# Tuning a minibinder against a putative phage protein

The target is a putative phage protein from Pectinatus, annotated for a possible role in DNA packaging.

Target sequence: MIVEITETKTYLRVDGDYDDALIKGLMLAGQEICLGILRVEESEADAKNEQLRTAIFYAVSYLYEHREEADHAALVRTLKALLSSIRKEAF

Starting binder sequence: SYKKELKKLLEELEELIKSVNDEDADELRGLFKAAEEILKNPKSDENEEAAKIIISLIQYYIREIKKSQ

All structures and binding outcomes here are computed predictions, not laboratory measurements.

## Round 1: Glu27Ser

Problem: Glu27, in the binder's helix 2, rests against target Gly36. Does Glu27Ser leave binding unchanged?

Solution: No, predicted binding falls sharply, so the starting design remains the baseline. Serine only grazes target Gly36 and Ile37, probably being too short to cover them.

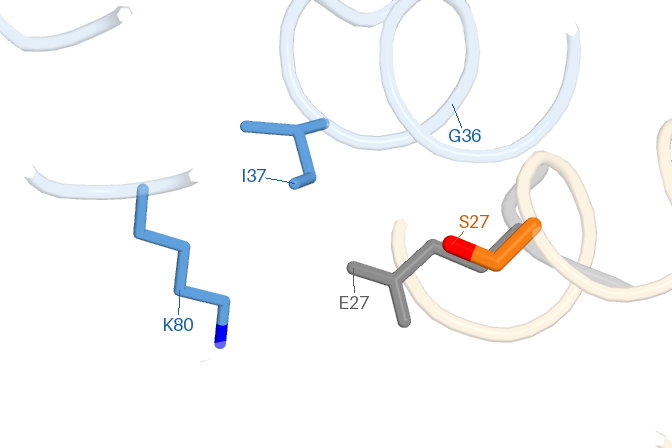
Glu27Ser near target Gly36 and Ile37, with the old side chain gray, the new one orange and target residues blue. Only one of the repeated predictions is pictured each time, with dashes for its possible hydrogen bonds; only those that persist from model to model count as bonds in the text.

## Round 2: Asp26Phe + Leu57Ile

Problem: Asp26 (helix 2) forms a salt bridge with target Arg39, and Leu57 (helix 3) touches target Ile33 and His72. Is Asp26Phe + Leu57Ile harmful or helpful?

Solution: Helpful, by prediction, and this becomes the baseline. Phe26 trades the bridge for packing across target Gly36, Arg39, Val40 and Glu41, while Ile57 adds target Leu63. Binder Ser56 gains a hydrogen bond to target His72. Broader packing may explain the gain, though neither substitution is isolated.

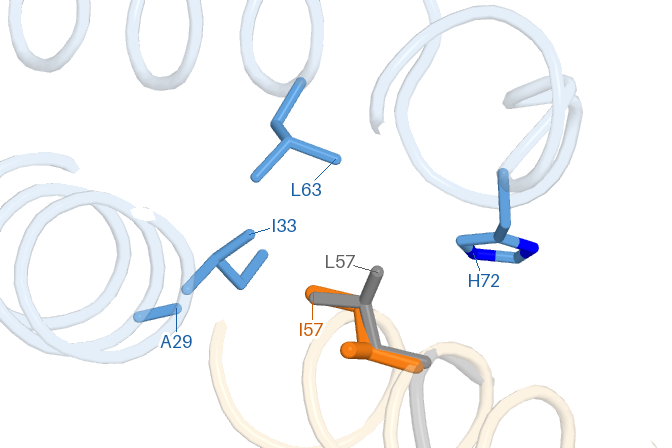
Leu57Ile among target Ile33, Leu63 and His72.

## Round 3: Phe26Leu + Tyr60Trp

Problem: Phe26 covers the patch around target Val40, and Tyr60 (helix 3) meets target His72 and Ala73. Does Phe26Leu + Tyr60Trp strengthen or weaken the complex?

Solution: It greatly weakens the modelled complex. Trp60 adds target Val76, but Leu26 keeps only target Arg39, suggesting that the lost ring costs more than anything gained.

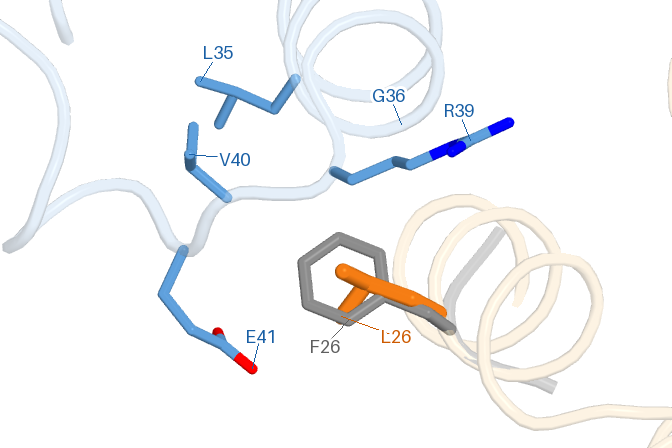
Phe26Leu beside target Gly36, Arg39, Val40 and Glu41.

## Round 4: Gly30Asp + Glu49Asp

Problem: Gly30 (helix 2) brushes target Glu32, while Glu49 (helix 3) touches target Leu22 and pairs with target Arg67. How would affinity compare after Gly30Asp + Glu49Asp?

Solution: Predicted affinity is far lower. Asp30 presses a negative charge against target Glu32, and the shorter Asp49 loses the salt bridge. Either could be responsible.

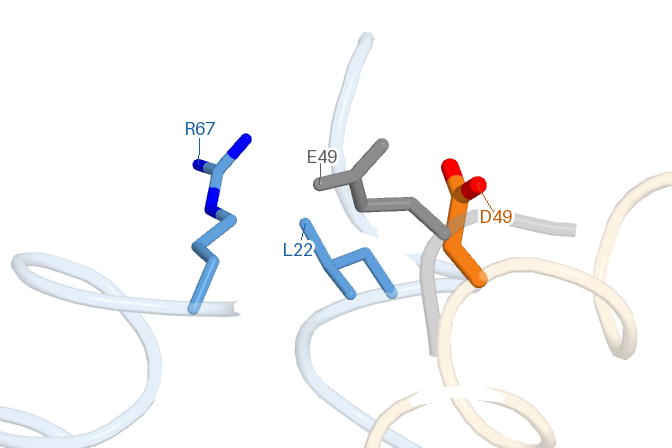
Glu49Asp with target Leu22 and Arg67.

## Round 5: Glu27Gly + Ser56Ala

Problem: Glu27 lies against target Gly36, and Ser56 (helix 3) hydrogen-bonds to target His72. Does Glu27Gly + Ser56Ala leave binding unchanged?

Solution: No, computed binding drops steeply. Both contacts become marginal, and alanine has no hydroxyl for the hydrogen bond. Glycine may also loosen the helix.

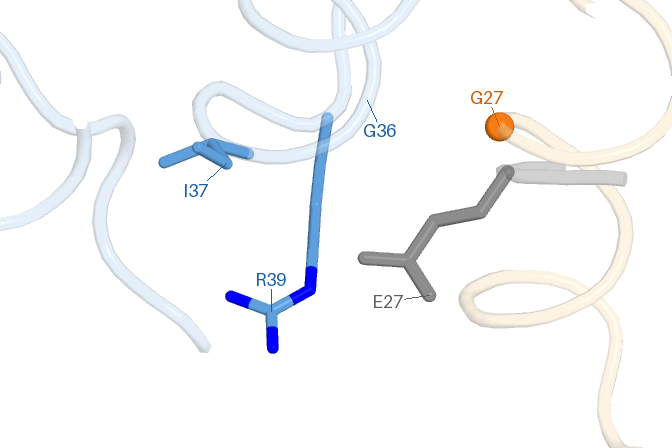
Glu27Gly near target Gly36, Ile37 and Arg39.

## Round 6: Gly30Glu + Glu46Leu

Problem: Gly30 hardly reaches target Glu32, and Glu46 (helix 3) skims target Ala21. Is Gly30Glu + Glu46Leu harmful or helpful?

Solution: Harmful, in the prediction. Leu46 stays peripheral. Glu30 gains packing with target Glu32, Leu35 and Gly36, but repulsion from target Glu32 and Glu41 plausibly outweighs it.

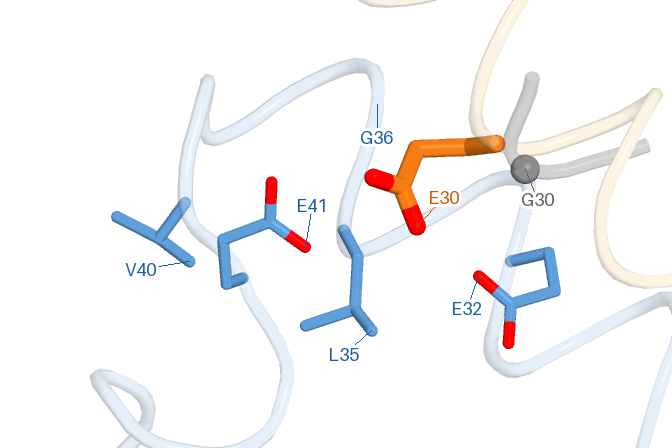
Gly30Glu facing target Glu32, Leu35 and Glu41.

## Round 7: Ala50Gly

Problem: Ala50 (helix 3) sits against target Leu22. Does Ala50Gly strengthen or weaken the complex?

Solution: Neither, as modelled, and the baseline stays. That contact fades, perhaps offset as binder Ile38 and Glu46 settle against target Gly25 and Ala21, respectively.

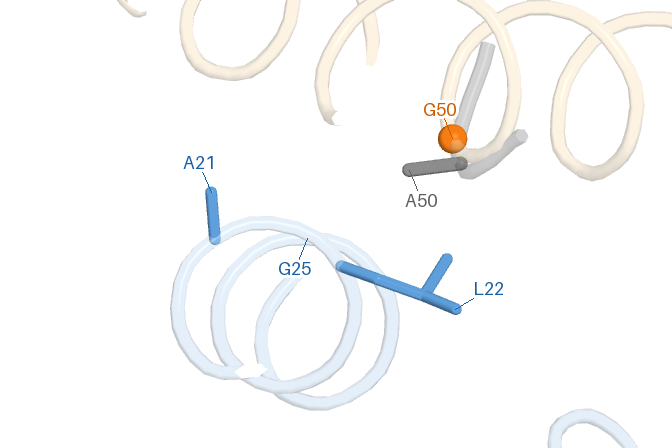
Ala50Gly beside target Ala21, Leu22 and Gly25.

## Round 8: Leu31Met + Lys67Ala

Problem: Leu31 (helix 2) grazes target Glu32 and Ile33, and Lys67 (helix 3) has no lasting target contact. How would a version carrying Leu31Met + Lys67Ala compare?

Solution: Expected affinity is comparable, and the pair is not kept. Neither position changes its contacts, consistent with minor roles at the interface.

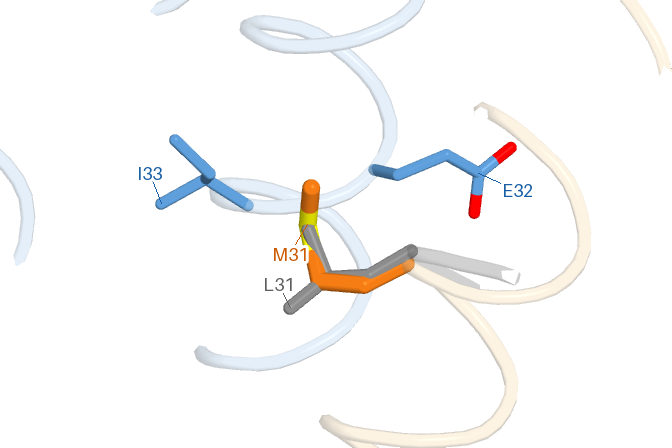
Leu31Met near target Glu32 and Ile33.

## Round 9: Glu46Lys + Glu49Tyr

Problem: Glu46 brushes target Ala21, while Glu49 meets target Leu22 and Arg67. Does Glu46Lys + Glu49Tyr leave binding unchanged?

Solution: No, predicted binding is far poorer. The binder cannot be placed reliably, so losing the acidic partner of target Arg67 is only a possible cause.

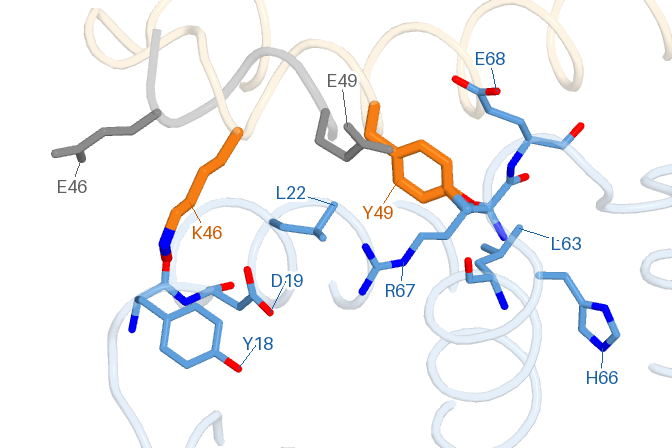
Glu46Lys + Glu49Tyr with target Asp19, Leu22 and Arg67.

## Round 10: Glu46Gln

Problem: Glu46 makes only glancing contact with target Ala21. Is Glu46Gln harmful or helpful?

Solution: Neither; the prediction is roughly neutral, and the baseline stands. Gln46 hydrogen-bonds to the backbone of target Tyr18, Ala21 and Leu22, perhaps merely replacing bonds to water.

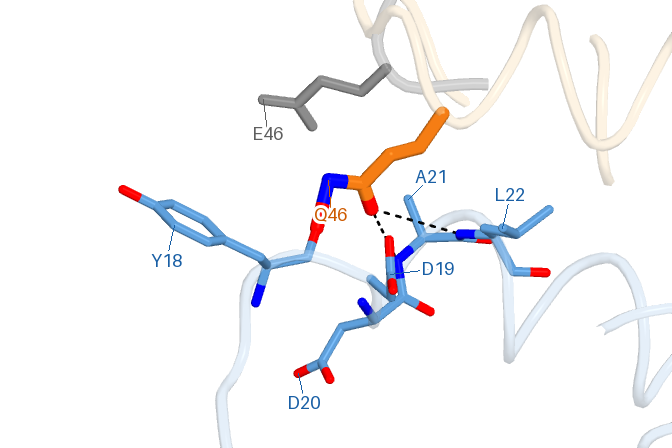
Glu46Gln beside target Tyr18, Ala21 and Leu22.

## Round 11: Gly30Arg

Problem: Gly30 offers no side chain to nearby target Glu32. Does Gly30Arg strengthen or weaken the complex?

Solution: It strengthens the predicted complex and joins the baseline. Arg30 lies along target Glu32 and Leu35 and forms a salt bridge with the former. Positive charge likely suits this acidic patch.

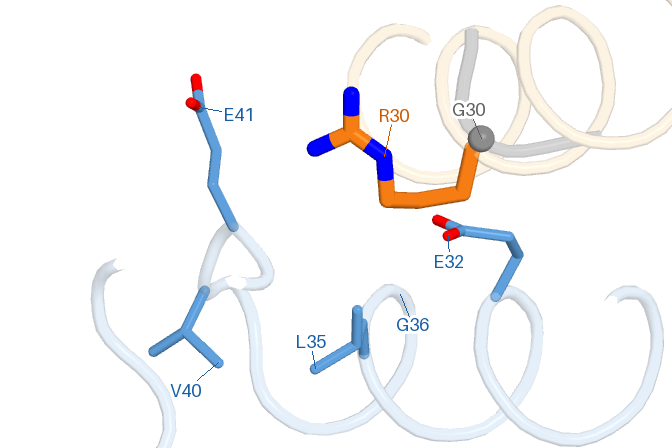
Gly30Arg facing target Glu32 and Leu35.

## Round 12: Tyr60Leu

Problem: Tyr60 leans on target His72 and Ala73. Imagine the baseline with only Tyr60Leu changed: how would affinity compare?

Solution: Computed affinity is much lower. Leucine keeps both neighbors, but binder Ser56 loses its hydrogen bond to target His72. A broad ring may support this region better.

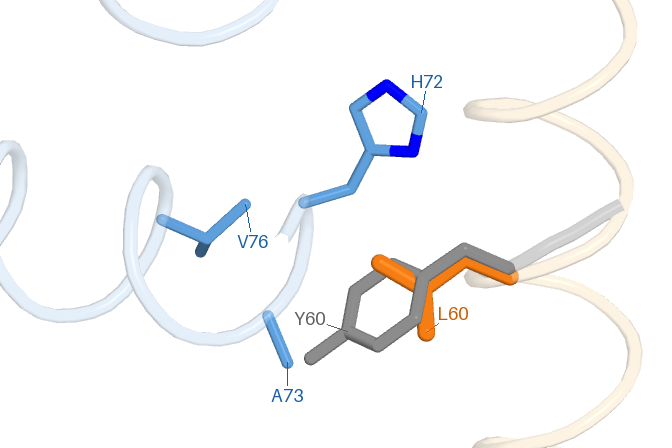
Tyr60Leu with target His72, Ala73 and Val76.

## Round 13: Phe26Asp + Ala34Glu

Problem: Phe26 covers the patch around target Val40, and Ala34 (helix 2) nestles against target Leu28 and Glu32. Does Phe26Asp + Ala34Glu leave binding unchanged?

Solution: No, predicted binding plunges, and no dependable arrangement emerges. Removing the ring and crowding an acid toward target Glu32 are both plausible causes.

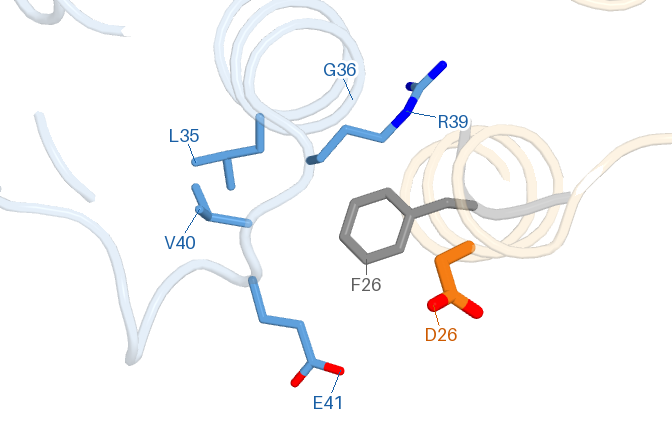
Phe26Asp, laid onto the earlier design's pose, near target Arg39, Val40 and Glu41.

## Round 14: Asn41Gln + Tyr60Trp

Problem: Asn41, in a binder loop, has no stable target contact, and Tyr60 touches target His72 and Ala73. Is Asn41Gln + Tyr60Trp harmful or helpful?

Solution: Helpful, as computed, and both enter the baseline. Gln41 remains unengaged, while Trp60 extends to target Val76. The larger ring is the likelier contributor, although it is not tested alone. This also points toward Phe26Leu as the trouble in round 3.

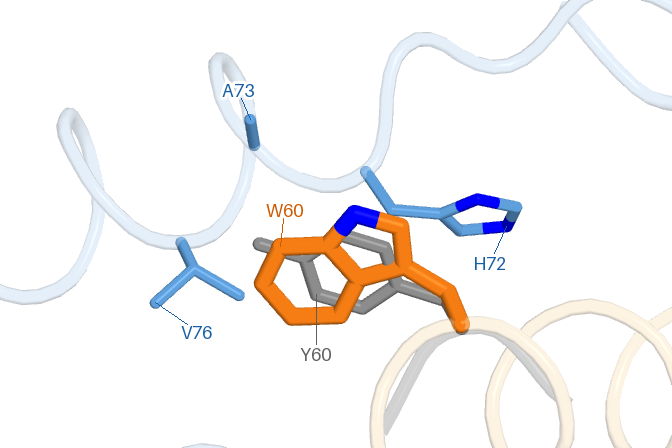
Tyr60Trp with target His72, Ala73 and Val76.

## Round 15: Glu37Tyr

Problem: Glu37 (helix 2) rests on target Leu28. Does Glu37Tyr strengthen or weaken the complex?

Solution: Neither, by prediction, so it is set aside. Tyr37 adds target Met1 while binder Ile54 loses target Ala29, possibly an even trade.

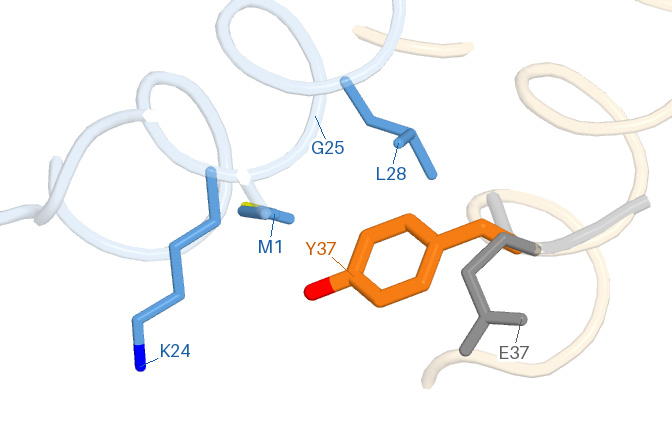
Glu37Tyr near target Met1 and Leu28.

## Round 16: Arg30Glu + Lys33Val

Problem: In helix 2, Arg30 and Lys33 both pair with target Glu32, and Lys33 also with target Glu42. How would affinity compare after Arg30Glu + Lys33Val?

Solution: Modelled affinity is far lower. Both residues still touch target Glu32, but the salt bridges vanish and Glu30 brings like charges together, again suggesting that charge matters here.

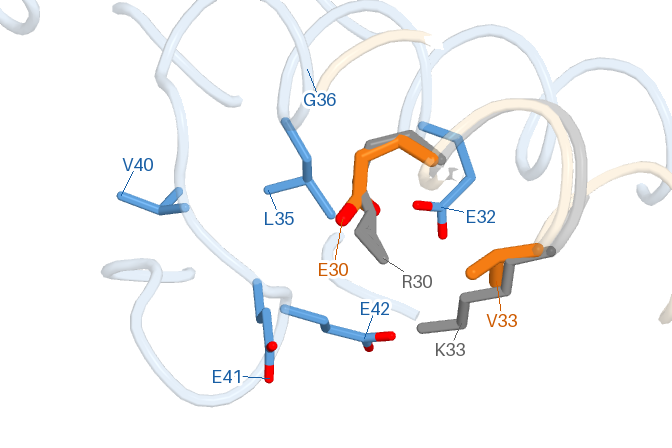
Arg30Glu + Lys33Val facing target Glu32, Glu41 and Glu42.

## Round 17: Ala34Asp + Ile38Leu

Problem: Ala34 meets target Leu28 and Glu32, and Ile38 (helix 2) covers target Gly25. Does Ala34Asp + Ile38Leu leave binding unchanged?

Solution: No, expected binding falls heavily, and the placement is too uncertain to read contacts. Aspartate may fit poorly between a leucine and another acid, but Leu38 could contribute too.

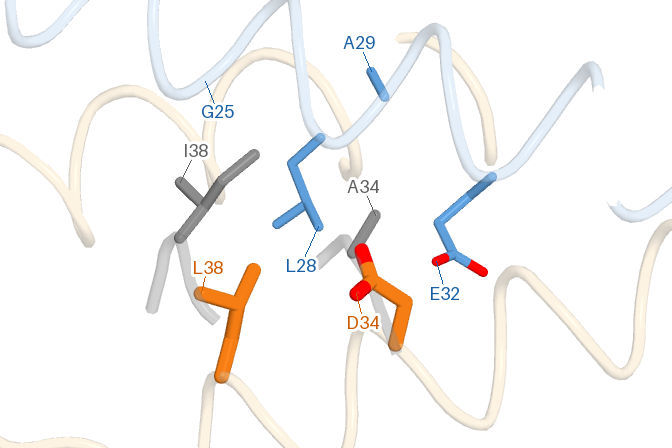
Ala34Asp + Ile38Leu with target Gly25, Leu28 and Glu32.

## Round 18: Leu10Glu + Lys52Arg

Problem: Neither Leu10 (helix 1) nor Lys52 (helix 3) consistently touches the target. Is Leu10Glu + Lys52Arg harmful or helpful?

Solution: Very harmful, in the prediction. Arg52 bonds to the backbone of target Arg67 and pairs with target Glu68, but binder Lys33 loses its salt bridges. Glu10 stays off the interface and may destabilize the binder's own fold.

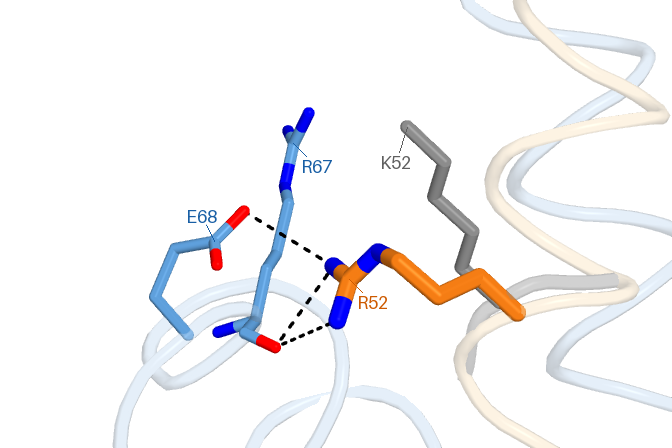
Lys52Arg beside target Arg67 and Glu68.

## Round 19: Glu23Gln + Ile57Asn

Problem: Glu23 (helix 2) forms a salt bridge with target Arg39, and Ile57 touches target Ile33, Leu63 and His72. Does Glu23Gln + Ile57Asn strengthen or weaken the complex?

Solution: It severely weakens the predicted complex. Gln23 hydrogen-bonds to target Gly36 and Arg39, and Asn57 to target His72. These bonds apparently cannot replace the salt bridge and the nonpolar packing against target Ile33 and Leu63.

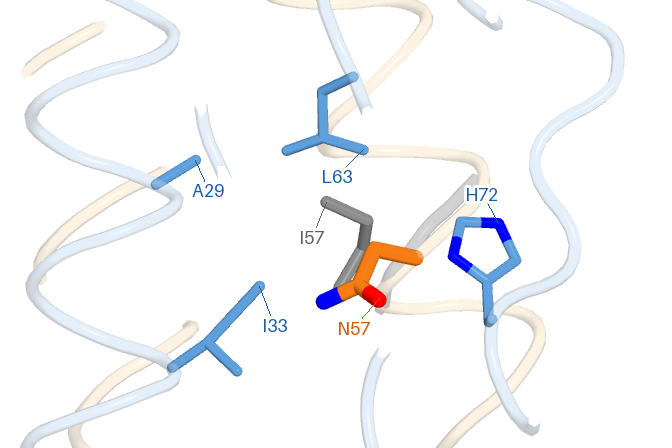
Ile57Asn among target Ile33, Leu63 and His72.

## The final design and what the target wants

The best design is the round 14 baseline, Asp26Phe + Gly30Arg + Asn41Gln + Leu57Ile + Tyr60Trp, predicted to bind far better than the start.

Final binder sequence: SYKKELKKLLEELEELIKSVNDEDAFELRRLFKAAEEILKQPKSDENEEAAKIIISIIQWYIREIKKSQ

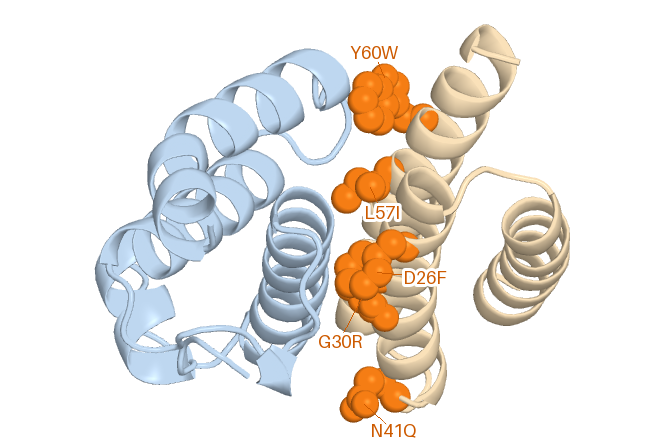
The final complex, with the target pale blue, the binder pale orange and side chains that differ from the start as orange spheres.

Along binder helix 2, the predictions favor phenylalanine at 26 over the patch around target Val40, a side chain with glutamate's reach at 27, and positive charges at 30 and 33 facing target Glu32. Small alanine at 34 and acidic Glu23, opposite target Arg39, appear worth keeping.

Along helix 3, they favor glutamate at 49 to reach target Arg67, serine at 56 to bond with target His72, nonpolar isoleucine at 57, and a large aromatic ring at 60. Most of these preferences rest on paired substitutions, with single substitutions supporting those at 27, 30 and 60.

The predictions disfavor acids at binder positions 30 and 34, smaller side chains at 26, 27, 49 and 60, and polar replacements at 10 and 57. Extra contacts at 37 and 46 bring no clear gain in predicted binding.